A phenylalanine on a β-strand marks this site on the ATP synthase epsilon chain from Planctomycetota, a surface where hydrophobic and charged side chains lie side by side. The binder is a nanobody. Every structure and every effect on binding described here is a computed judgement of a modelled interface, with nothing measured.

Target sequence: MAQSTYNLDVITPEKIVYSKEVTALVAHGTSGHLGVLAHHTPLVTSLEPGPFKITEPGEKVVTMTLGGGFMEVRGNKVVVLADSVEEQ

Starting nanobody: EVQLVESGGGLVQPGGSLRLSCAASDYTISNYIVGWYRQAPGKGREFVAAINSEGITVYADSVKGRFTISRDNSKNTVYLQMNSLRAEDTAVYYCAAVNPDYPYQLYWGQGTQVTVSS

Co-folded model of the target and the binder:
Amino acid sequence: MAQSTYNLDVITPEKIVYSKEVTALVAHGTSGHLGVLAHHTPLVTSLEPGPFKITEPGEKVVTMTLGGGFMEVRGNKVVVLADSVEEQ
Amino acid sequence: EVQLVESGGGLVQPGGSLRLSCAASDYTISNYIVGWYRQAPGKGREFVAAINSEGITVYADSVKGRFTISRDNSKNTVYLQMNSLRAEDTAVYYCAAVNPDYPYQLYWGQGTQVTVSS
Repeated sequence: MAQSTYNLDVITPEKIVYSKEVTALVAHGTSGHLGVLAHHTPLVTSLEPGPFKITEPGEKVVTMTLGGGFMEVRGNKVVVLADSVEEQ
Repeated sequence: EVQLVESGGGLVQPGGSLRLSCAASDYTISNYIVGWYRQAPGKGREFVAAINSEGITVYADSVKGRFTISRDNSKNTVYLQMNSLRAEDTAVYYCAAVNPDYPYQLYWGQGTQVTVSS
């Protein structure tokens, strides 16, 4: 069966740094680490600086370091407005 | 394309208040996530606050309790009320908007200067 996915866009003041369908993410929110799977309930949170882990279809993992920011989860889409992104 | 115009910046003494506005003149932005960023001289842009289409807000820790973001969809405008201003709040403040249904482009205003000085 196909994995459930959602659209993830990670945007900095300068550019879109990531825009793909993904199966999961783990971010560093203000209350600790936060995991988002497909069809997650609506959520808006600030993000603390730190690791941002993305799982793509086929279990490929992408990690980046965010300088902090804002994340909205709604309608099977996730938008991250990041202060900065450092890719590994 | 969405065009954003910031206003309300200026010179203010420490402890003072300003209200910034971010207006879109030709587009309805009621469905957009709208945020404020700021950039002090010699530094990168820094997240300040954001509000989504349902009115849910988030703030950077450095401004929480002092700044309030709000929206008035009848005027197609988002506001940033800045109270208890400090010298470290001095920056150019930028409004940014993204439509979460079409998140291919983040729209920016031109910026408005806020200077907090005795």

Numbering runs sequentially along each chain, without an antibody scheme. At the start, nanobody Ile33, Phe47, Ala50 and Val58 surround target Phe70, while CDR3 reaches target Asp9, Ile11, Lys77 and Val79. Each candidate adds mutations to the incumbent, the best design so far, and is compared with it.

Problem: In CDR3, Asp101 makes a salt bridge and a backbone hydrogen bond with target Lys77, and Tyr104 grazes target Ile16. Could D101E/Y104S weaken the interaction?

Solution: Unlikely; predicted binding stays similar, and the incumbent remains. Glu101 only brushes Lys77, and Ser104 is as marginal as the tyrosine. Neither the salt bridge nor the ring at 104 seems essential.

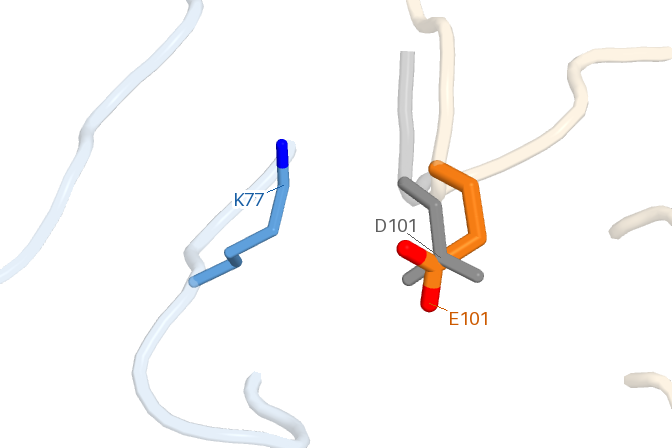
D101E beside target Lys77, with the old side chain gray, the new one orange and target residues blue. In every panel, a dashed line is a polar contact in that particular model; the text counts only contacts that most of the models share.

Problem: CDR3's Pro100 hardly reaches target Glu72, Arg74, Lys77 and Val79, and Tyr104 skims target Ile16. What's the verdict on P100F/Y104F?

Solution: Favourable: predicted binding improves, and this becomes the incumbent. Phe100 lies against the whole patch, while Phe104 stays peripheral. The ring at 100 probably helps by covering the valine and the hydrocarbon stems of the charged residues, though the mutations are not tested separately.

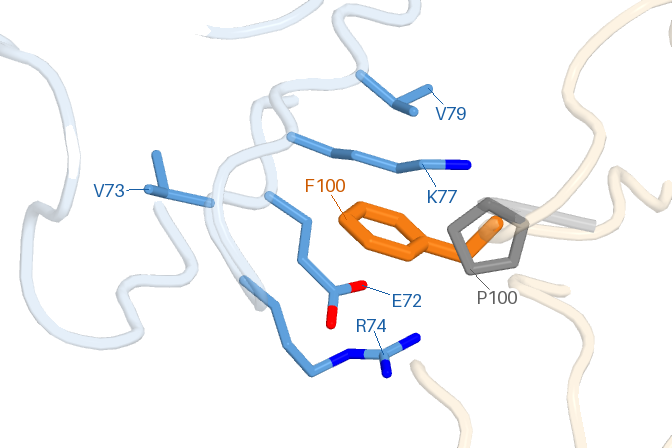
P100F with target Glu72, Arg74, Lys77 and Val79.

Problem: Nanobody Phe100 covers target Glu72, Arg74, Lys77 and Val79, and Asp101 has a backbone hydrogen bond with Lys77. Statement: F100E/D101W would impair recognition. True?

Solution: True, modelled recognition suffers, so the incumbent stays. Glu100 forms a salt bridge with Arg74 but sits near the like-charged Glu72, and Trp101 leans on Lys77 without the hydrogen bond. A patch bearing both charges may repel an acid as much as it attracts it.

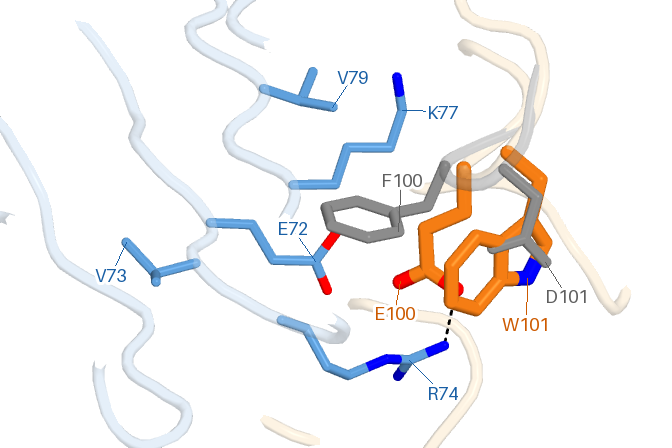
F100E/D101W with target Glu72, Arg74, Lys77 and Val79.

Problem: In CDR3, Val98 touches target Leu81, and Phe100 spans the patch around target Arg74. Explain whether V98Q/F100T gains or loses affinity.

Solution: It loses a great deal of predicted affinity and is discarded. No reliable bound arrangement emerges, so new contacts cannot be read. Putting polar groups in place of both hydrophobic side chains plausibly removes too much packing.

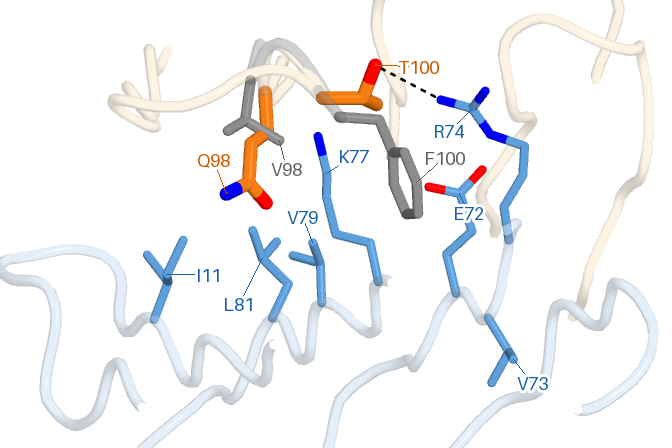
V98Q/F100T with target Ile11, Glu72, Arg74, Lys77, Val79 and Leu81.

Problem: Nanobody Val98 still rests on target Leu81, and Phe100 on target Glu72, Arg74, Lys77 and Val79. Could V98Y/F100Y weaken the interaction?

Solution: Yes, the model expects it to, and the incumbent holds. Tyr98 hydrogen-bonds to target Asp9 and meets Ile11 and Val79; Tyr100 hydrogen-bonds to Glu72 and, through backbone, to Lys77. However, nanobody Asp101 loses its Lys77 bond and Pro103 leaves Val79. The new bonds may come at the cost of the loop's fit.

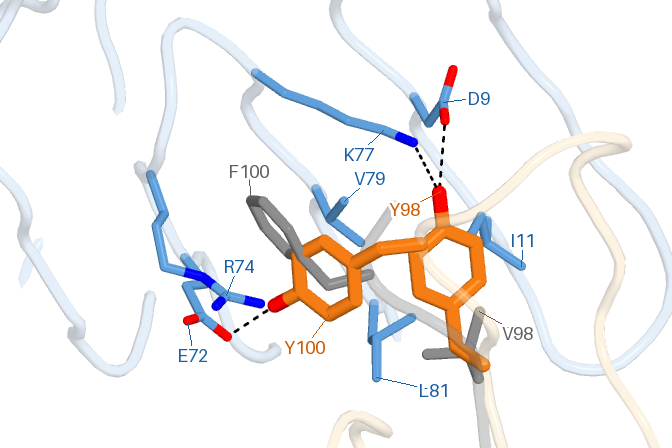
V98Y/F100Y with target Asp9, Ile11, Glu72, Lys77, Val79 and Leu81.

Problem: Ser53 in CDR2 just reaches target Arg74, which nanobody Phe100 covers along with Glu72, Lys77 and Val79. What's the verdict on S53V/F100L?

Solution: Unfavourable, with much weaker predicted binding; neither mutation is kept. The complex cannot be placed with confidence. Leucine may be a poor substitute for a flat ring, but Val53 could also be responsible.

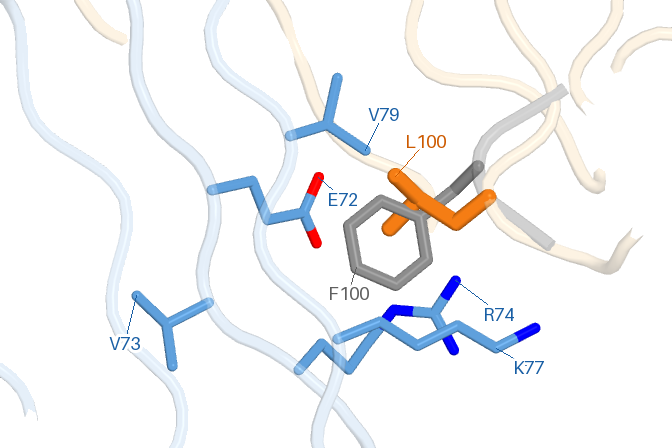
F100L with target Glu72, Arg74, Lys77 and Val79.

Problem: In CDR2, Asn52 touches and hydrogen-bonds to target Glu72, and Ile56 sits against target Val44. Statement: N52D/I56Y would impair recognition. True?

Solution: True in the prediction, leaving the incumbent in place. Tyr56 keeps the Val44 contact, but Asp52 brings a negative charge next to Glu72 and loses the hydrogen bond. Exchanging an amide donor for a repelling carboxylate is the likelier cause.

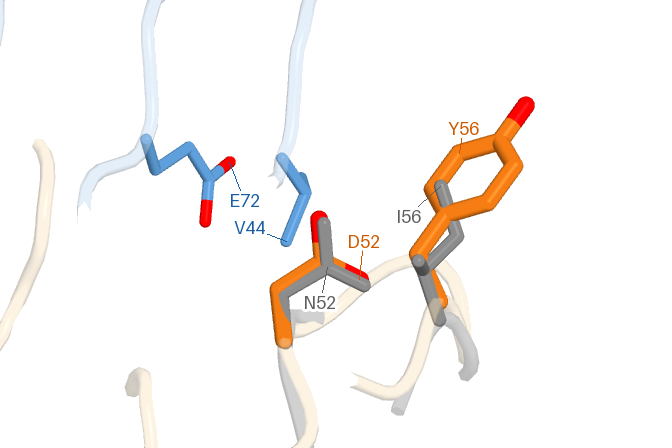
N52D/I56Y with target Val44 and Glu72.

Problem: Nanobody Val98 contacts target Leu81, while Phe104 scarcely meets target Ile16. Explain whether V98T/F104V gains or loses affinity.

Solution: It loses computed affinity and is set aside. Thr98 adds target Ile11, and Val104 settles on Asp9, Ile11 and Ile16. Meanwhile nanobody Pro103 leaves Asp9 and Val79, and Asp101 loses its bond to Lys77. Drawing position 104 inward seems to displace its neighbours.

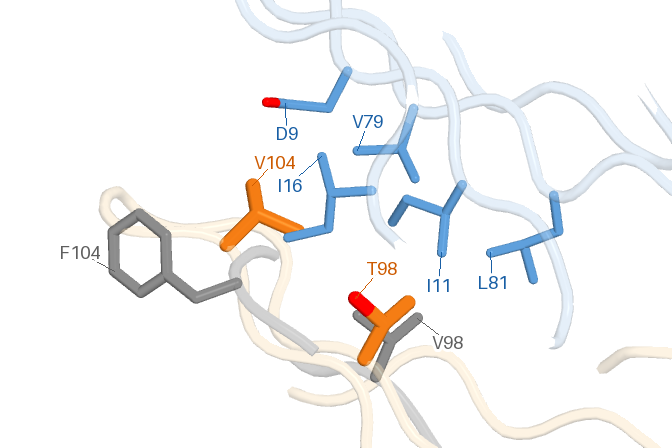
V98T/F104V with target Asp9, Ile11, Ile16, Val79 and Leu81.

Problem: Nanobody Asn52 hydrogen-bonds to target Glu72, and Phe104 lies at the fringe of target Ile16. Could N52L/F104P weaken the interaction?

Solution: Yes, predicted binding weakens, so the incumbent stands. Leu52 touches target Val44 and Glu72 but cannot donate the hydrogen bond, and Pro104 meets Asp9 and Ile16. Nanobody Ile33 also slips off Phe70, and Val98 off Leu81. These losses probably outweigh the new contacts.

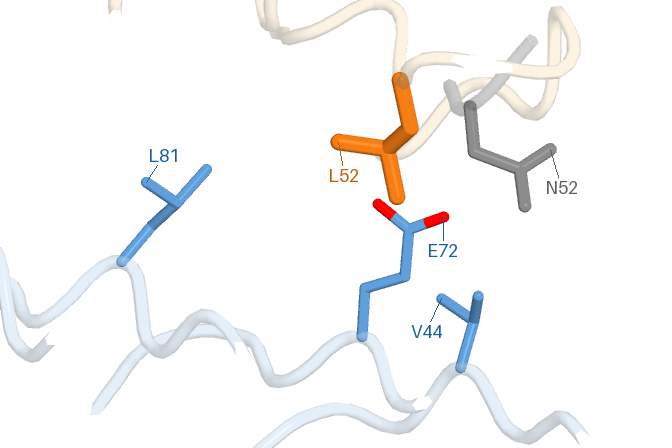
N52L with target Val44, Glu72 and Leu81.

Problem: Val58 in CDR2 lies against target Val44, Thr45, Ser46 and Phe70, and nanobody Phe100 covers the Arg74 patch. What's the verdict on V58T/F100P?

Solution: Unfavourable: predicted binding falls sharply, and the candidate is dropped. There is no dependable model of the complex. Restoring proline presumably gives up the ring's packing, but the starting design also has Pro100, so that alone may not explain so large a fall.

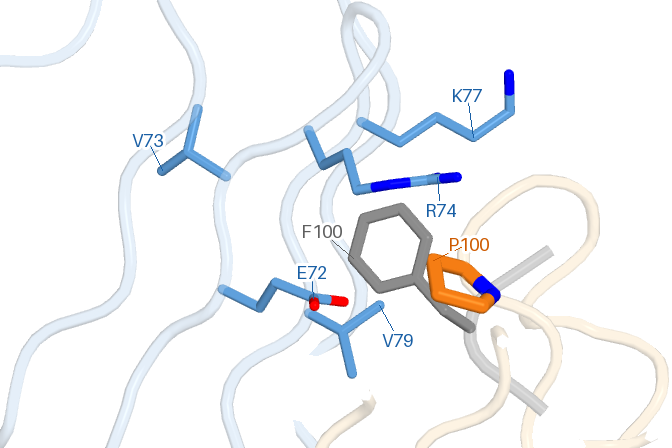
F100P with target Glu72, Arg74, Lys77 and Val79.

Problem: In CDR3, Val98 touches target Leu81, and Gln105 has no lasting contact. Statement: V98L/Q105H would impair recognition. True?

Solution: Not true; predicted recognition holds steady, and the incumbent is retained. Leu98 keeps Leu81 and adds target Ile11, while His105 stays unengaged. A slightly larger aliphatic side chain appears to fit at 98 without a clear benefit.

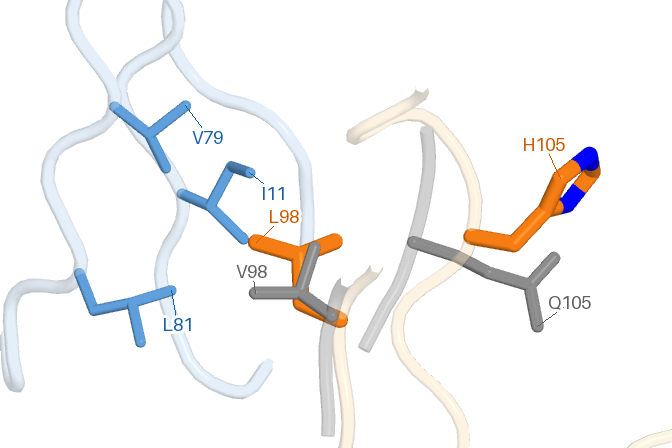
V98L/Q105H with target Ile11, Val79 and Leu81.

Problem: Nanobody Asn52 and Phe100 both meet target Glu72, the first through a hydrogen bond and the second as part of its wider patch. Explain whether N52Q/F100G gains or loses affinity.

Solution: It loses heavily in predicted affinity and goes no further. The model finds no convincing placement. Glycine removes the ring and loosens the loop, and the longer glutamine may misplace its amide; either could matter.

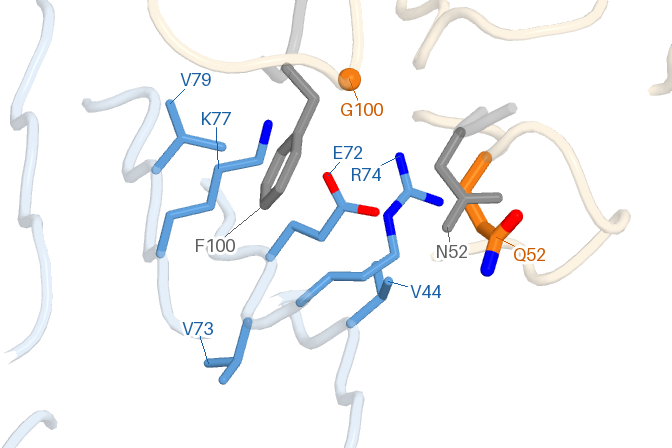
N52Q/F100G with target Val44, Glu72, Arg74, Lys77 and Val79.

Problem: Ile33 in CDR1 rests on target Phe70 and Val79, and nanobody Asn52 bonds to target Glu72. Could I33T/N52F weaken the interaction?

Solution: Yes, it is predicted to weaken it greatly, and the incumbent stays. The binding geometry is too uncertain to interpret. Phe52 cannot hydrogen-bond to Glu72 and may crowd it, though a contribution from Thr33 cannot be excluded.

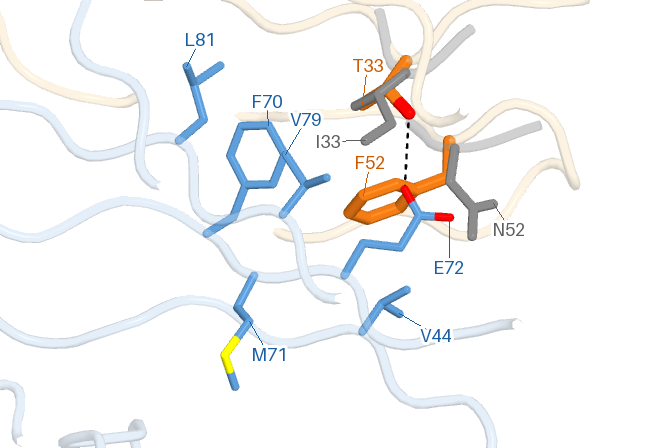
I33T/N52F with target Val44, Phe70, Glu72 and Val79.

Problem: Asn31 in CDR1 has no steady partner, and Leu106 in CDR3 touches target Ile11. What's the verdict on N31D/L106F?

Solution: Favourable: computed binding improves, making this the new incumbent. Phe106 extends from Ile11 across target Glu14, Lys15 and Ile16, while Asp31 remains out of contact. Framework Tyr37 and Arg45 now reach target Asp83, and Arg45 forms a salt bridge with Glu14. The ring's broader coverage is the likelier explanation, though it is not isolated.

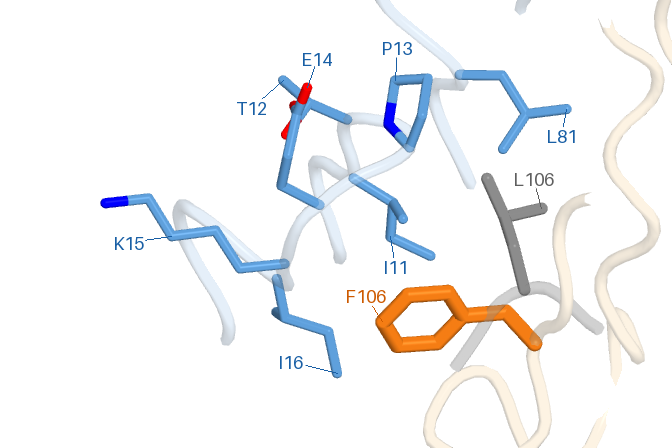
L106F with target Ile11, Glu14, Lys15 and Ile16.

Problem: Nanobody Ile33 now touches target Phe70, and Val58 contacts target Val44, Thr45, Ser46 and Phe70. Statement: I33S/V58T would impair recognition. True?

Solution: Not true; predicted recognition improves, and this candidate takes over as incumbent. Ser33 keeps Phe70 and hydrogen-bonds to target Glu72. Thr58 leaves Phe70 but keeps its other neighbours and bonds to the Ser46 backbone. Small hydroxyl side chains seem to satisfy polar partners here while preserving most packing. In hindsight, Thr58 is unlikely to explain the V58T/F100P result by itself.

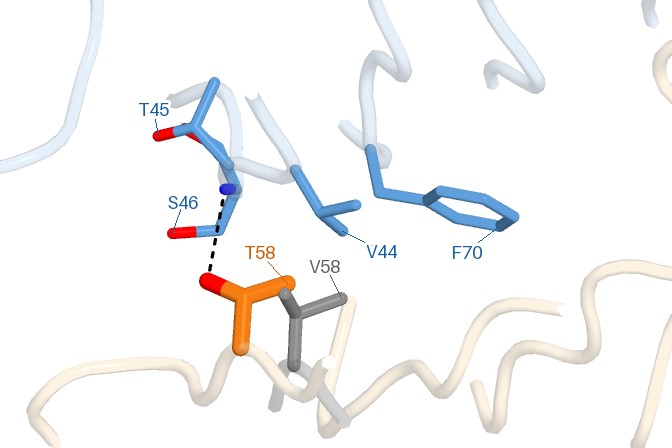
V58T with target Val44, Thr45, Ser46 and Phe70.

Problem: Ala50 in CDR2 abuts target Phe70. Nanobody Phe100 covers target Glu72, Arg74, Lys77 and Val79, now with a backbone hydrogen bond to Lys77. Explain whether A50G/F100I gains or loses affinity.

Solution: It loses predicted affinity, so the incumbent remains. Gly50 hardly reaches Phe70, and Ile100 touches the same patch without the backbone bond. Nanobody Asp101 regains its Lys77 salt bridge, but this apparently cannot make up for the missing methyl group and ring.

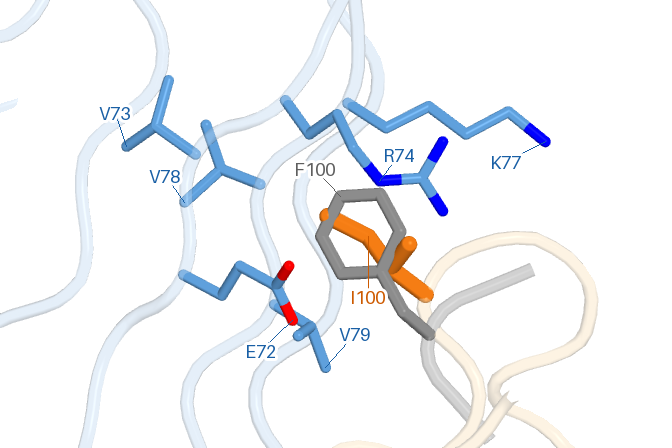
F100I with target Glu72, Arg74, Lys77 and Val79.

Problem: Nanobody Ile56 contacts target Val44, and Pro103 in CDR3 sits on target Asp9 and Val79. Could I56L/P103L weaken the interaction?

Solution: Yes, severely according to the model, and both mutations are dropped. Leu56 keeps Val44 and Leu103 adds target Ile11, but nanobody Val98 loses a contact with Val79 and Asp101 its bond to Lys77. These shifts hardly account for the size of the decline; proline may be holding CDR3 in shape.

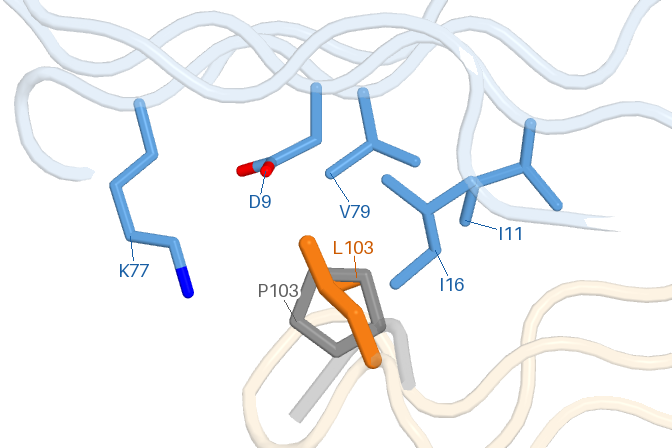
P103L with target Asp9, Ile11, Lys77 and Val79.

Problem: Nanobody Phe100 spans the Arg74 patch, and Pro103 touches target Asp9 and Val79. What's the verdict on F100Y/P103A?

Solution: Unfavourable, with far weaker predicted binding and no change of incumbent. No trustworthy arrangement is found. The added hydroxyl, a more flexible loop or both could be responsible, since each position has also changed in other losing candidates.

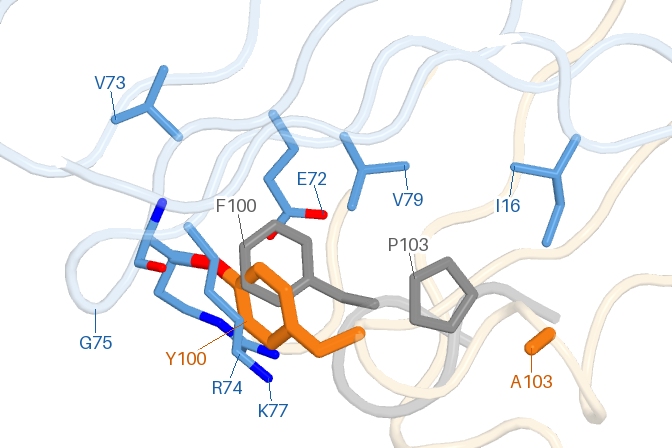
F100Y/P103A with target Ile16, Glu72, Arg74, Lys77 and Val79.

Problem: Nanobody Ser53 grazes target Arg74, while Phe100 covers it and its neighbours and has a backbone bond with target Lys77. Statement: S53T/F100W would impair recognition. True?

Solution: True, predicted recognition is badly impaired, and the incumbent holds. Thr53 gains a hydrogen bond to Arg74 and Trp100 keeps the phenylalanine's contacts, although nanobody Asp101 loses its Lys77 bond. The contacts leave so large a drop unexplained; the bulkier ring may strain the loop.

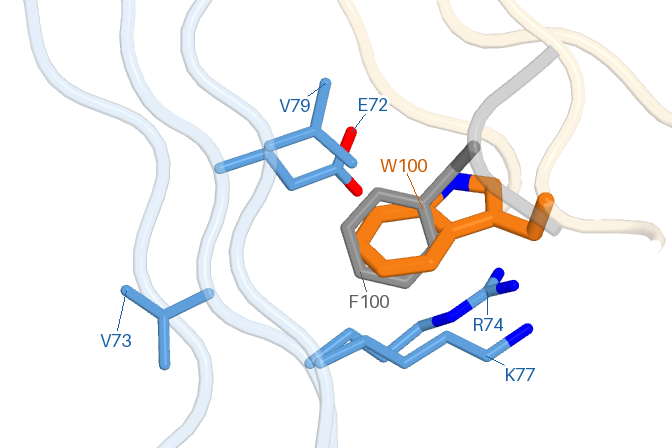
F100W with target Glu72, Arg74, Lys77 and Val79.

The best design overall carries N31D/I33S/V58T/P100F/Y104F/L106F. Its predicted binding is far better than the start's, and its modelled interface is moderately confident.

Final nanobody: EVQLVESGGGLVQPGGSLRLSCAASDYTISDYSVGWYRQAPGKGREFVAAINSEGITTYADSVKGRFTISRDNSKNTVYLQMNSLRAEDTAVYYCAAVNFDYPFQFYWGQGTQVTVSS

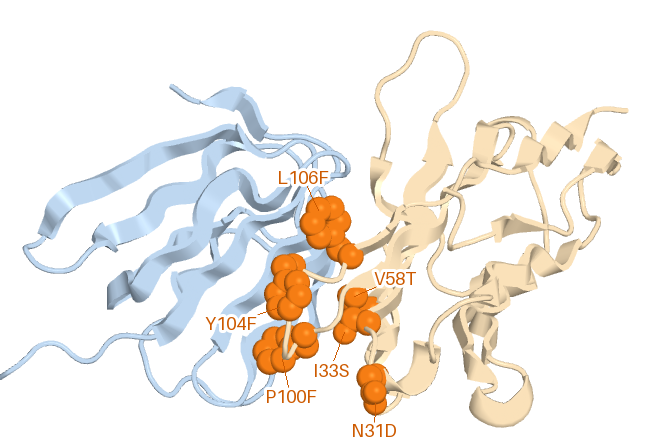
The whole final complex, with the target pale blue, the nanobody pale orange and side chains that differ from the start as orange spheres.

The predictions favour phenylalanine at two places in CDR3: position 100, over target Glu72, Arg74, Lys77 and Val79, and position 106, over target Ile11, Lys15 and Ile16. Between them they favour keeping Pro103 against target Asp9 and Val79, with a modest aliphatic residue at 98. Around target Phe70, they favour the packing of nanobody Phe47 and Ala50, bordered by small neutral hydrogen-bonding groups: Ser33 and Asn52 for target Glu72, and Thr58 for the target Ser46 backbone. Framework Tyr37, Arg45 and Trp108 complete the modelled interface around target Pro13, Leu81 and Asp83.

The predictions argue against placing an acid beside target Glu72, replacing nanobody Asn52, Phe100 or Pro103, and adding contacts that unseat the rest of CDR3. Because every candidate changes two residues, these preferences for individual positions remain inferences.